Target, a dynein light chain from Oligohymenophorea: MSHLDKVQPVIKNSDMSVEMQKEVEEVAKKAIDYCNTDKEIATFIKDDFRSRYHGTWHCIVGRNFGSFVTFERSYYIYLYVGQLAILLFKTG

Starting antibody Fv: VH: EVQLVQSGAEVKKPGSSVKVSCKASGYTLTNDFIHWVRQAPGQGLEWIGEIYVENSKTNYNQKFKDRATLTVDKSTSTAYMELSSLRSEDTAVYYCARDNLPSESGRREIIWGQGTLVTVSS VL: DIQMTQSPSSVSASVGDRVTITCKASQGILNFLAWYQQKPGKSPKLLIYATGNLQSGVPSRFSDSGSGTDFTLTISSLQPEDFATYFCQQSYGFQWTFGGGTKVEIK

Computed backbone of the complex, before any changes:
Amino acid sequence: MSHLDKVQPVIKNSDMSVEMQKEVEEVAKKAIDYCNTDKEIATFIKDDFRSRYHGTWHCIVGRNFGSFVTFERSYYIYLYVGQLAILLFKTG
Amino acid sequence: EVQLVQSGAEVKKPGSSVKVSCKASGYTLTNDFIHWVRQAPGQGLEWIGEIYVENSKTNYNQKFKDRATLTVDKSTSTAYMELSSLRSEDTAVYYCARDNLPSESGRREIIWGQGTLVTVSS
Amino acid sequence: DIQMTQSPSSVSASVGDRVTITCKASQGILNFLAWYQQKPGKSPKLLIYATGNLQSGVPSRFSDSGSGTDFTLTISSLQPEDFATYFCQQSYGFQWTFGGGTKVEIK
Repeated sequence: MSHLDKVQPVIKNSDMSVEMQKEVEEVAKKAIDYCNTDKEIATFIKDDFRSRYHGTWHCIVGRNFGSFVTFERSYYIYLYVGQLAILLFKTG
Repeated sequence: EVQLVQSGAEVKKPGSSVKVSCKASGYTLTNDFIHWVRQAPGQGLEWIGEIYVENSKTNYNQKFKDRATLTVDKSTSTAYMELSSLRSEDTAVYYCARDNLPSESGRREIIWGQGTLVTVSS
Repeated sequence: DIQMTQSPSSVSASVGDRVTITCKASQGILNFLAWYQQKPGKSPKLLIYATGNLQSGVPSRFSDSGSGTDFTLTISSLQPEDFATYFCQQSYGFQWTFGGGTKVEIK
């Protein structure tokens, strides 16, 4: 069992479907469990979502950042897993 | 073109160990999971475990966690699966599979090795 | 452990027929499902992953549907080269589990 089974992700803002939000949560948990750095986590999530929905994806992972981005409708999520903030969105 | 080439067939006695290699050719492993799956004669597919190549972190099927050891040598792009305390029911074709998070193509690629027959008999 | 129940175990069909294979997961797995084809003496080949994502080089007659627990693979017009065993595979929760397989026999 991953130690992340007990950490409930908190979605702060999203225009994704409920199912897509749950997919992000699951992919993010795997990324955090396997990766060593915030950049590796971002890369993992971005590449996984490119394989699922195609297009051009972007992911930012960190603990303290502001963001303002343009994104394709229905393909934006900002969430926390523990203290880690994750921004994922598509631009085309 | 990516290929996984596995070591040759092996015949083993009960109680011994086997180590199967899985070499990636045509590229260097990065951001990859290597999975190991076996298929007993006439049976379905049974997952043994996975290793994340970048940091060698592993996750095992509970059934195998006490007997299986997954490793990877990044310098040779070769993954290994060792199974100890062999029994006759371990007779199977053992496959490695690369689950590459897409980098260039944008598509997930799950590529399988050709399989390695391990026969365990007295 | 998440169990995948696959049906039917075998099907006999003619070239041109529509073939449907089903998999049921013992719990919800979102869209973390893949379909494989395996021919005798060969390793499995990925057809579709993450529900709806057709692998490069796979003919468009292959499609799938489903989410949660119930999933289907459809071959819209069976061809002679489609004689094989088909497996579903879940990847939810850091593990892989395979269905028992469906042998498609062309008659």

The site was a mostly helical surface where Y34 and F44 lay among charged residues such as E23, E26, K30, D48 and R52. Target residues have no prefix here, while H: and L: mark the antibody's heavy and light chains, each numbered sequentially. The heavy chain covered Y34, F44 and D48, and the light chain ran along K22 to K30 and reached R52. All structures and outcomes below were computed by a model and remain unconfirmed by experiment.

The first design made the swap L:F94->Y in CDR-L3, where phenylalanine had rested on K29 and K30. It was predicted to bind more tightly than the start and became the current lead. Tyrosine lay against D33 and Y34 instead, suggesting that a ring with a polar tip suited that patch.

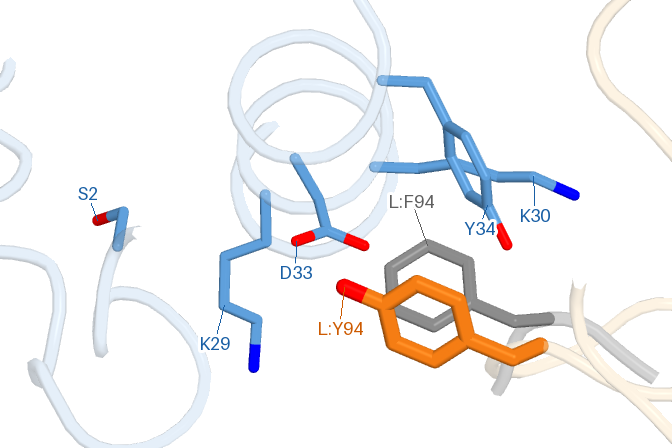
L:F94->Y near K29, K30, D33 and Y34, with the old side chain gray, the new one orange and target residues blue. Only one of the repeated predictions is pictured each time, with dashes for its possible hydrogen bonds; only those that persist from model to model count as bonds in the text.

The next design paired H:L29->S in CDR-H1 with H:L101->I in CDR-H3. H:L29 had no stable target contact, and H:L101 only grazed D47, D48 and S51. The pair was predicted to be helpful, and both were kept. Serine stayed off the target, while isoleucine settled against D47 and S51. Its branching may have fitted better, though neither swap was tested alone.

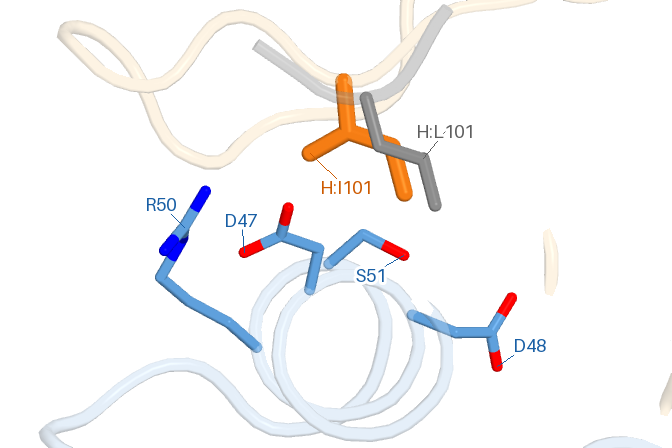
H:L101->I beside D47, D48, R50 and S51.

L:Y94->F removed the hydroxyl from a ring that now touched K30, D33 and Y34. This design scored below the current lead, so tyrosine stayed. Phenylalanine traded Y34 for K29, supporting the idea that the hydroxyl helped position the ring toward Y34.

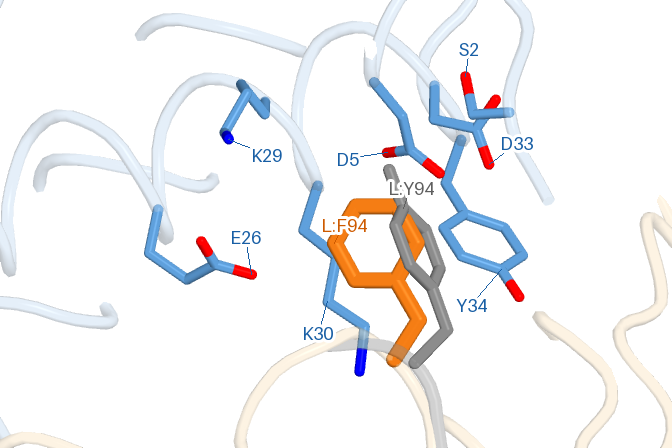
L:Y94->F among K29, K30, D33 and Y34.

In CDR-L1, L:N31->S shortened a side chain that hydrogen-bonded to E23 and R52. The swap was predicted to be harmless, but offered no gain and was not kept. Serine bonded to E19 instead, so one polar contact plausibly made up for those lost.

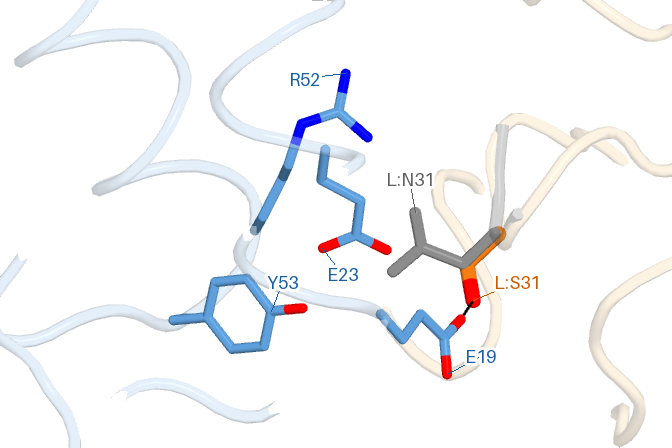
L:N31->S near E19, E23 and R52.

H:G106->E put an acid in CDR-H3, where glycine had brushed R50 and S51. It was predicted to weaken binding greatly. Glutamate found no lasting partner, and H:I101 came off S51. The loop may have needed glycine's backbone freedom or small size.

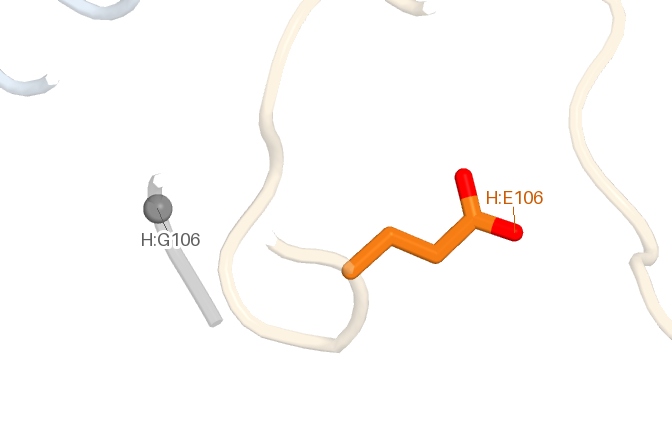
H:G106->E, with the old binder overlaid on the new pose and no target residue near enough to draw.

L:F32->R replaced a CDR-L1 ring that lay across E23, E26, V27 and R52. The design scored far below the current lead. Arginine formed a salt bridge with E26, but lost V27 and brought its positive charge close to R52. The new ion pair apparently could not repay the repulsion and the loss of a broad, flat packing surface.

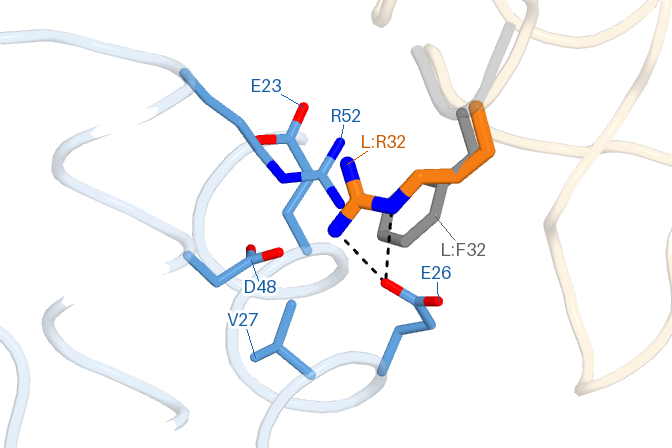
L:F32->R among E23, E26, V27 and R52.

In CDR-L3, L:Y92->F took the hydroxyl off a ring resting on E26. This was predicted to be very harmful. Phenylalanine still rested on E26, so the contacts did not explain the large drop.

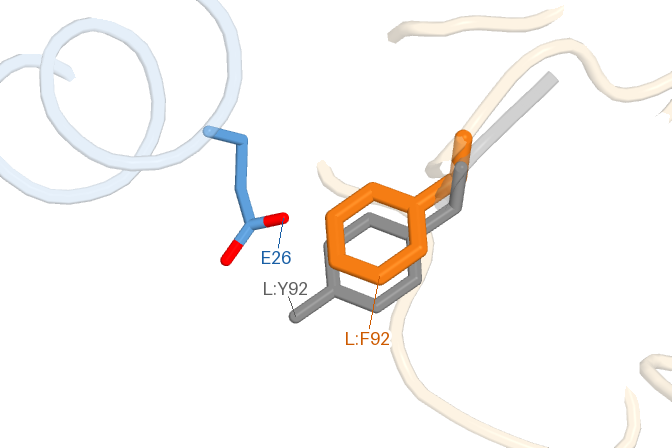
L:Y92->F beside E26.

L:N31->P revisited the asparagine bonded to E23 and R52. The design was predicted to bind more weakly. Proline touched E23 but could not donate a hydrogen bond. Since serine had been tolerated, the position probably needed a donor for the nearby glutamates, although proline's rigidity may also have mattered.

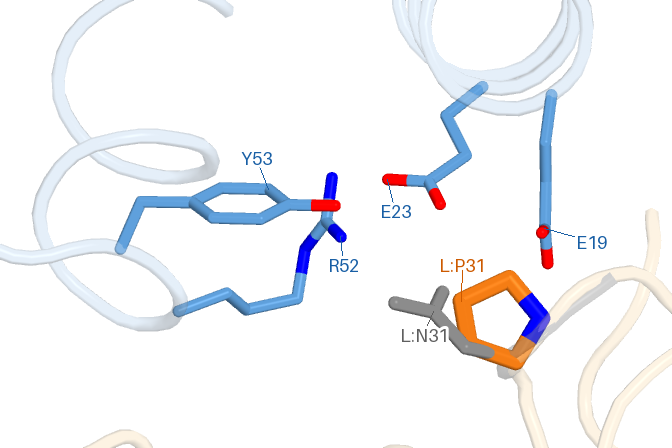
L:N31->P near E19, E23 and R52.

L:Y94->W enlarged the ring that contacted K30, D33 and Y34. By the model, this design was less likely to bind. Tryptophan lay against S2, K29 and K30. Like phenylalanine, it missed Y34, suggesting that ring placement counted for more than size.

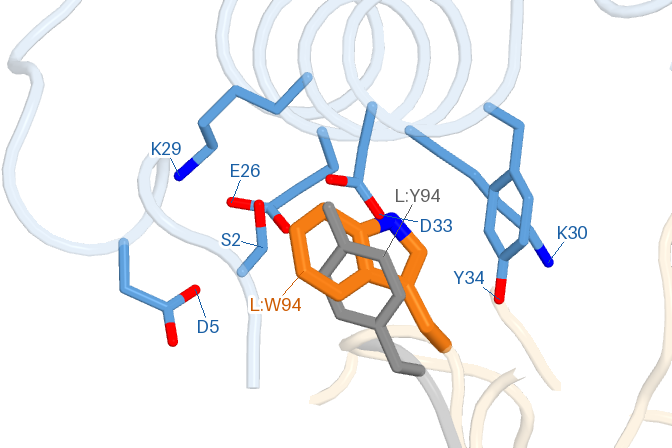
L:Y94->W with S2, K29, K30, D33 and Y34.

Another design combined H:R107->L in CDR-H3 with L:Y49->R in the framework. H:R107 had skimmed S51 and H54, while L:Y49 leaned on S51 and hydrogen-bonded to its backbone. Together the swaps were predicted to weaken binding. Neither new residue held on to the target, and L:N31 and L:N53 lost their bonds to R52. Losing the tyrosine was a plausible cause, but the effects could not be separated.

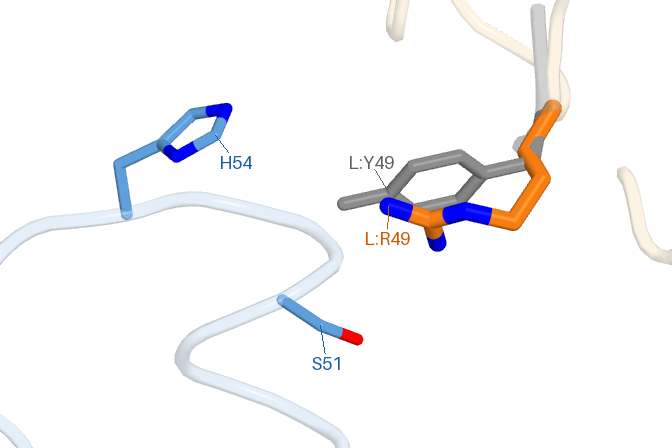
L:Y49->R near S51 and H54.

H:N55->G in CDR-H2 came with L:Y49->K. The asparagine had hydrogen-bonded to N36 and the backbone of Y34, and the tyrosine had held S51. The design was predicted to bind much more weakly. Glycine scarcely reached N36, lysine made no stable contact, and the salt bridge from H:E50 to K30 disappeared. Loosening two separate parts of the interface may have compounded the cost.

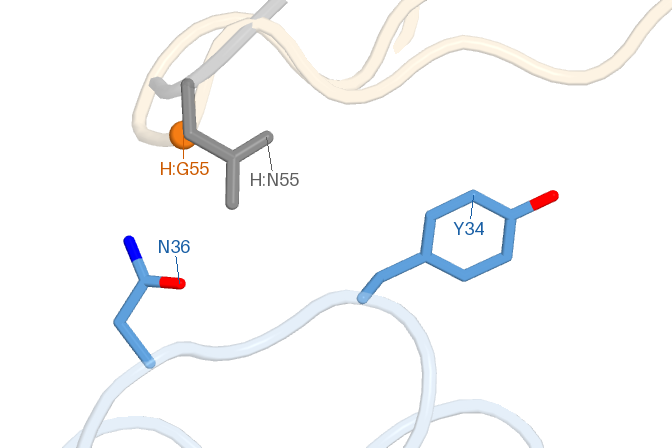
H:N55->G beside Y34 and N36.

H:E54->H changed a CDR-H2 glutamate that sat near another acid, the target's E40. The design scored about level with the current lead and was not adopted. Histidine touched E40 and hydrogen-bonded to it. Why this more agreeable pairing brought no gain was unclear; perhaps the original repulsion had cost little.

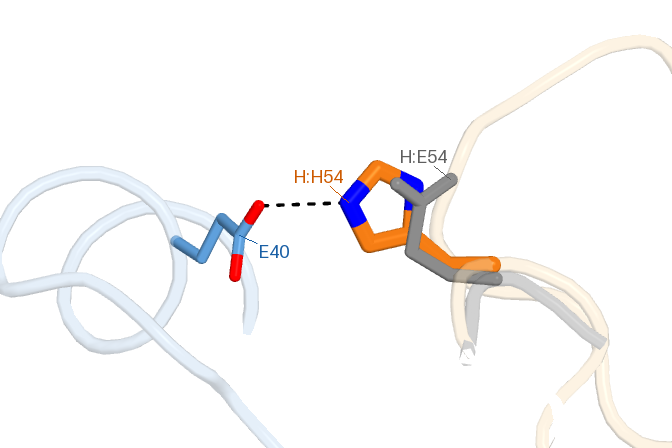
H:E54->H beside E40.

In CDR-L1, L:L30->Y placed a ring where leucine had lain against K22 and E23. The swap was predicted to be harmful. Tyrosine kept both contacts and added E19, so lost packing did not account for the result. Touching more of the target was not enough to improve a design.

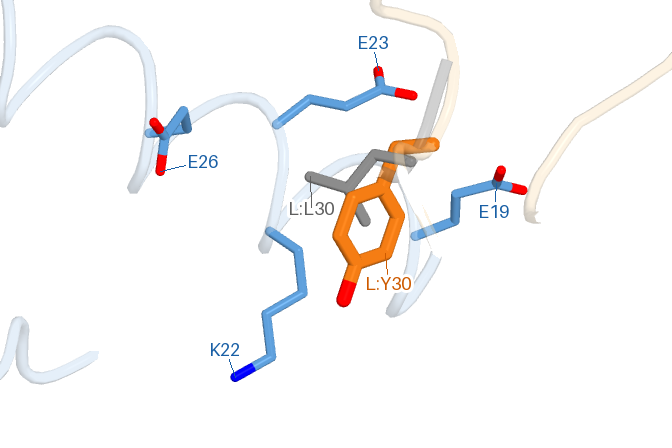
L:L30->Y along E19, K22, E23 and E26.

H:F33->V in CDR-H1 was paired with L:Y49->H. The phenylalanine had nestled among K30, Y34 and F44, and the tyrosine against S51. This design was far less likely to bind, by the model, which could not place it reliably on the target. No new contacts could be read. Shrinking the ring that met Y34 and F44 may have been costly, but either swap could have contributed.

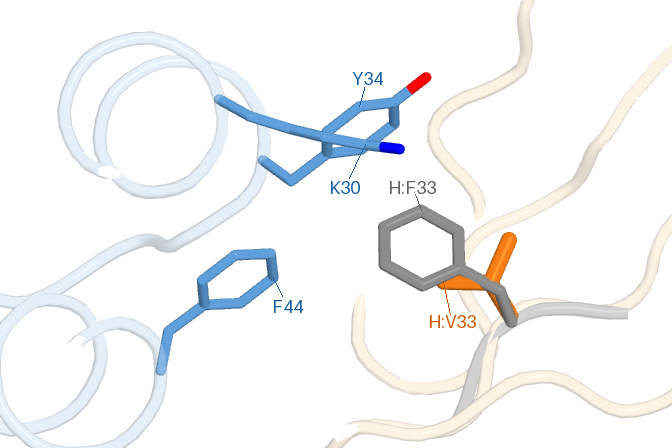
H:F33->V, overlaid on the earlier pose, with K30, Y34 and F44.

L:L30->V shortened the leucine that touched K22 and E23. The design scored below the current lead. Valine contacted E19 and E23 but lost K22, and neighboring L:N31 let go of R52. With tyrosine also disfavored, leucine's intermediate size and shape seemed the best fit of the three.

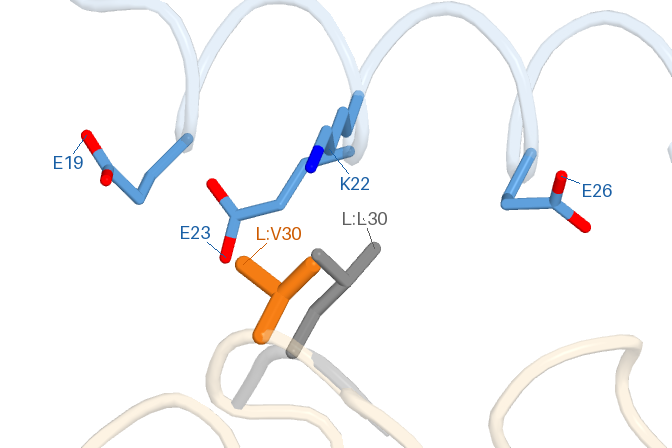
L:L30->V along E19, K22, E23 and E26.

H:F33->E and H:N55->Y together changed the ring among K30, Y34 and F44 and the asparagine bonded to Y34 and N36. They were predicted to weaken binding severely. The antibody shifted, with H:E33 forming a salt bridge to K12 and H:Y55 meeting V7, G82 and Q83. Meanwhile H:E50 lost its bridge to K30, and L:F32 left E26. A charge in the aromatic cluster, extra bulk beside it, or both probably made the original pose unfavorable.

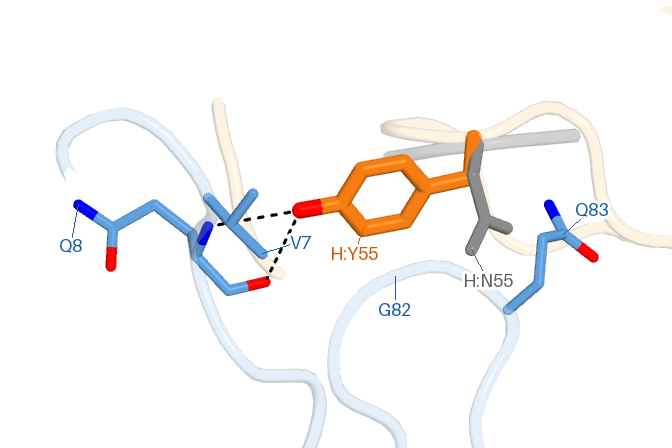
H:N55->Y, with the old binder overlaid on the new pose, near V7, Q8, G82 and Q83.

In CDR-H3, H:N100->F replaced an asparagine that had no lasting target contact. The design was predicted to bind more tightly and became the current lead. Phenylalanine made no stable contact either, but H:T30 gained a hydrogen bond to D47, H:Y52 reached F44, and H:R107 settled on the target's H54. The ring may have acted indirectly, by adjusting how the heavy-chain loops sat.

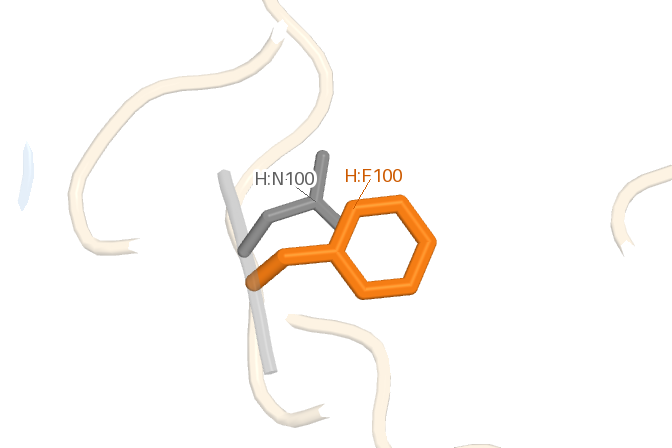
H:N100->F, with no target residue near enough to draw.

H:I101->K was combined with L:L30->N, replacing the isoleucine on D47 and S51 and the leucine on K22 and E23. The design scored far below the current lead and had no dependable pose from which to read contacts. Both positions may have needed nonpolar packing despite their charged surroundings, though the blame could not be divided.

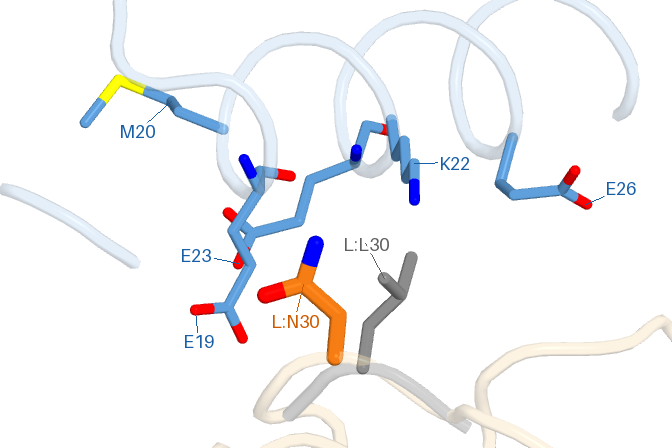
L:L30->N, overlaid on the earlier pose, near E19, K22, E23 and E26.

The best design overall carried L:F94->Y, H:L29->S, H:L101->I and H:N100->F, and was predicted to bind much more tightly than the start.

Its sequence was: VH: EVQLVQSGAEVKKPGSSVKVSCKASGYTSTNDFIHWVRQAPGQGLEWIGEIYVENSKTNYNQKFKDRATLTVDKSTSTAYMELSSLRSEDTAVYYCARDFIPSESGRREIIWGQGTLVTVSS VL: DIQMTQSPSSVSASVGDRVTITCKASQGILNFLAWYQQKPGKSPKLLIYATGNLQSGVPSRFSDSGSGTDFTLTISSLQPEDFATYFCQQSYGYQWTFGGGTKVEIK

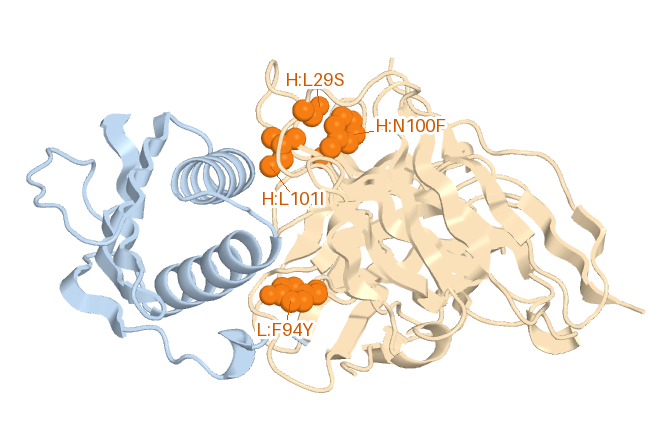
The final complex, with the target pale blue, the binder pale orange and side chains that differ from the start as orange spheres.

For this target, the predictions favored close-fitting aromatic and aliphatic side chains, even on a highly charged surface. H:F33 and H:Y52 covered Y34 and F44, while L:F32 spanned E23, E26, V27 and R52. Tyrosine was preferred at L:92 and at L:94, where it met Y34 and, in the best design, hydrogen-bonded to D33. Medium-sized nonpolar residues suited L:30 and probably H:101, and a small hydrogen-bond donor suited L:31. In CDR-H3, the model favored glycine at H:106 and phenylalanine at H:100, despite little or no direct contact. Around these lay salt bridges from H:E50 to K30 and H:R108 to D48, and hydrogen bonds from H:N55 and L:Y49 to the target's backbone.

The predictions argued against arginine at L:32, glutamate at H:106, proline at L:31 and resizing L:L30. Every design that replaced H:F33, H:N55 or L:Y49 also scored lower, although those swaps were only tested in pairs.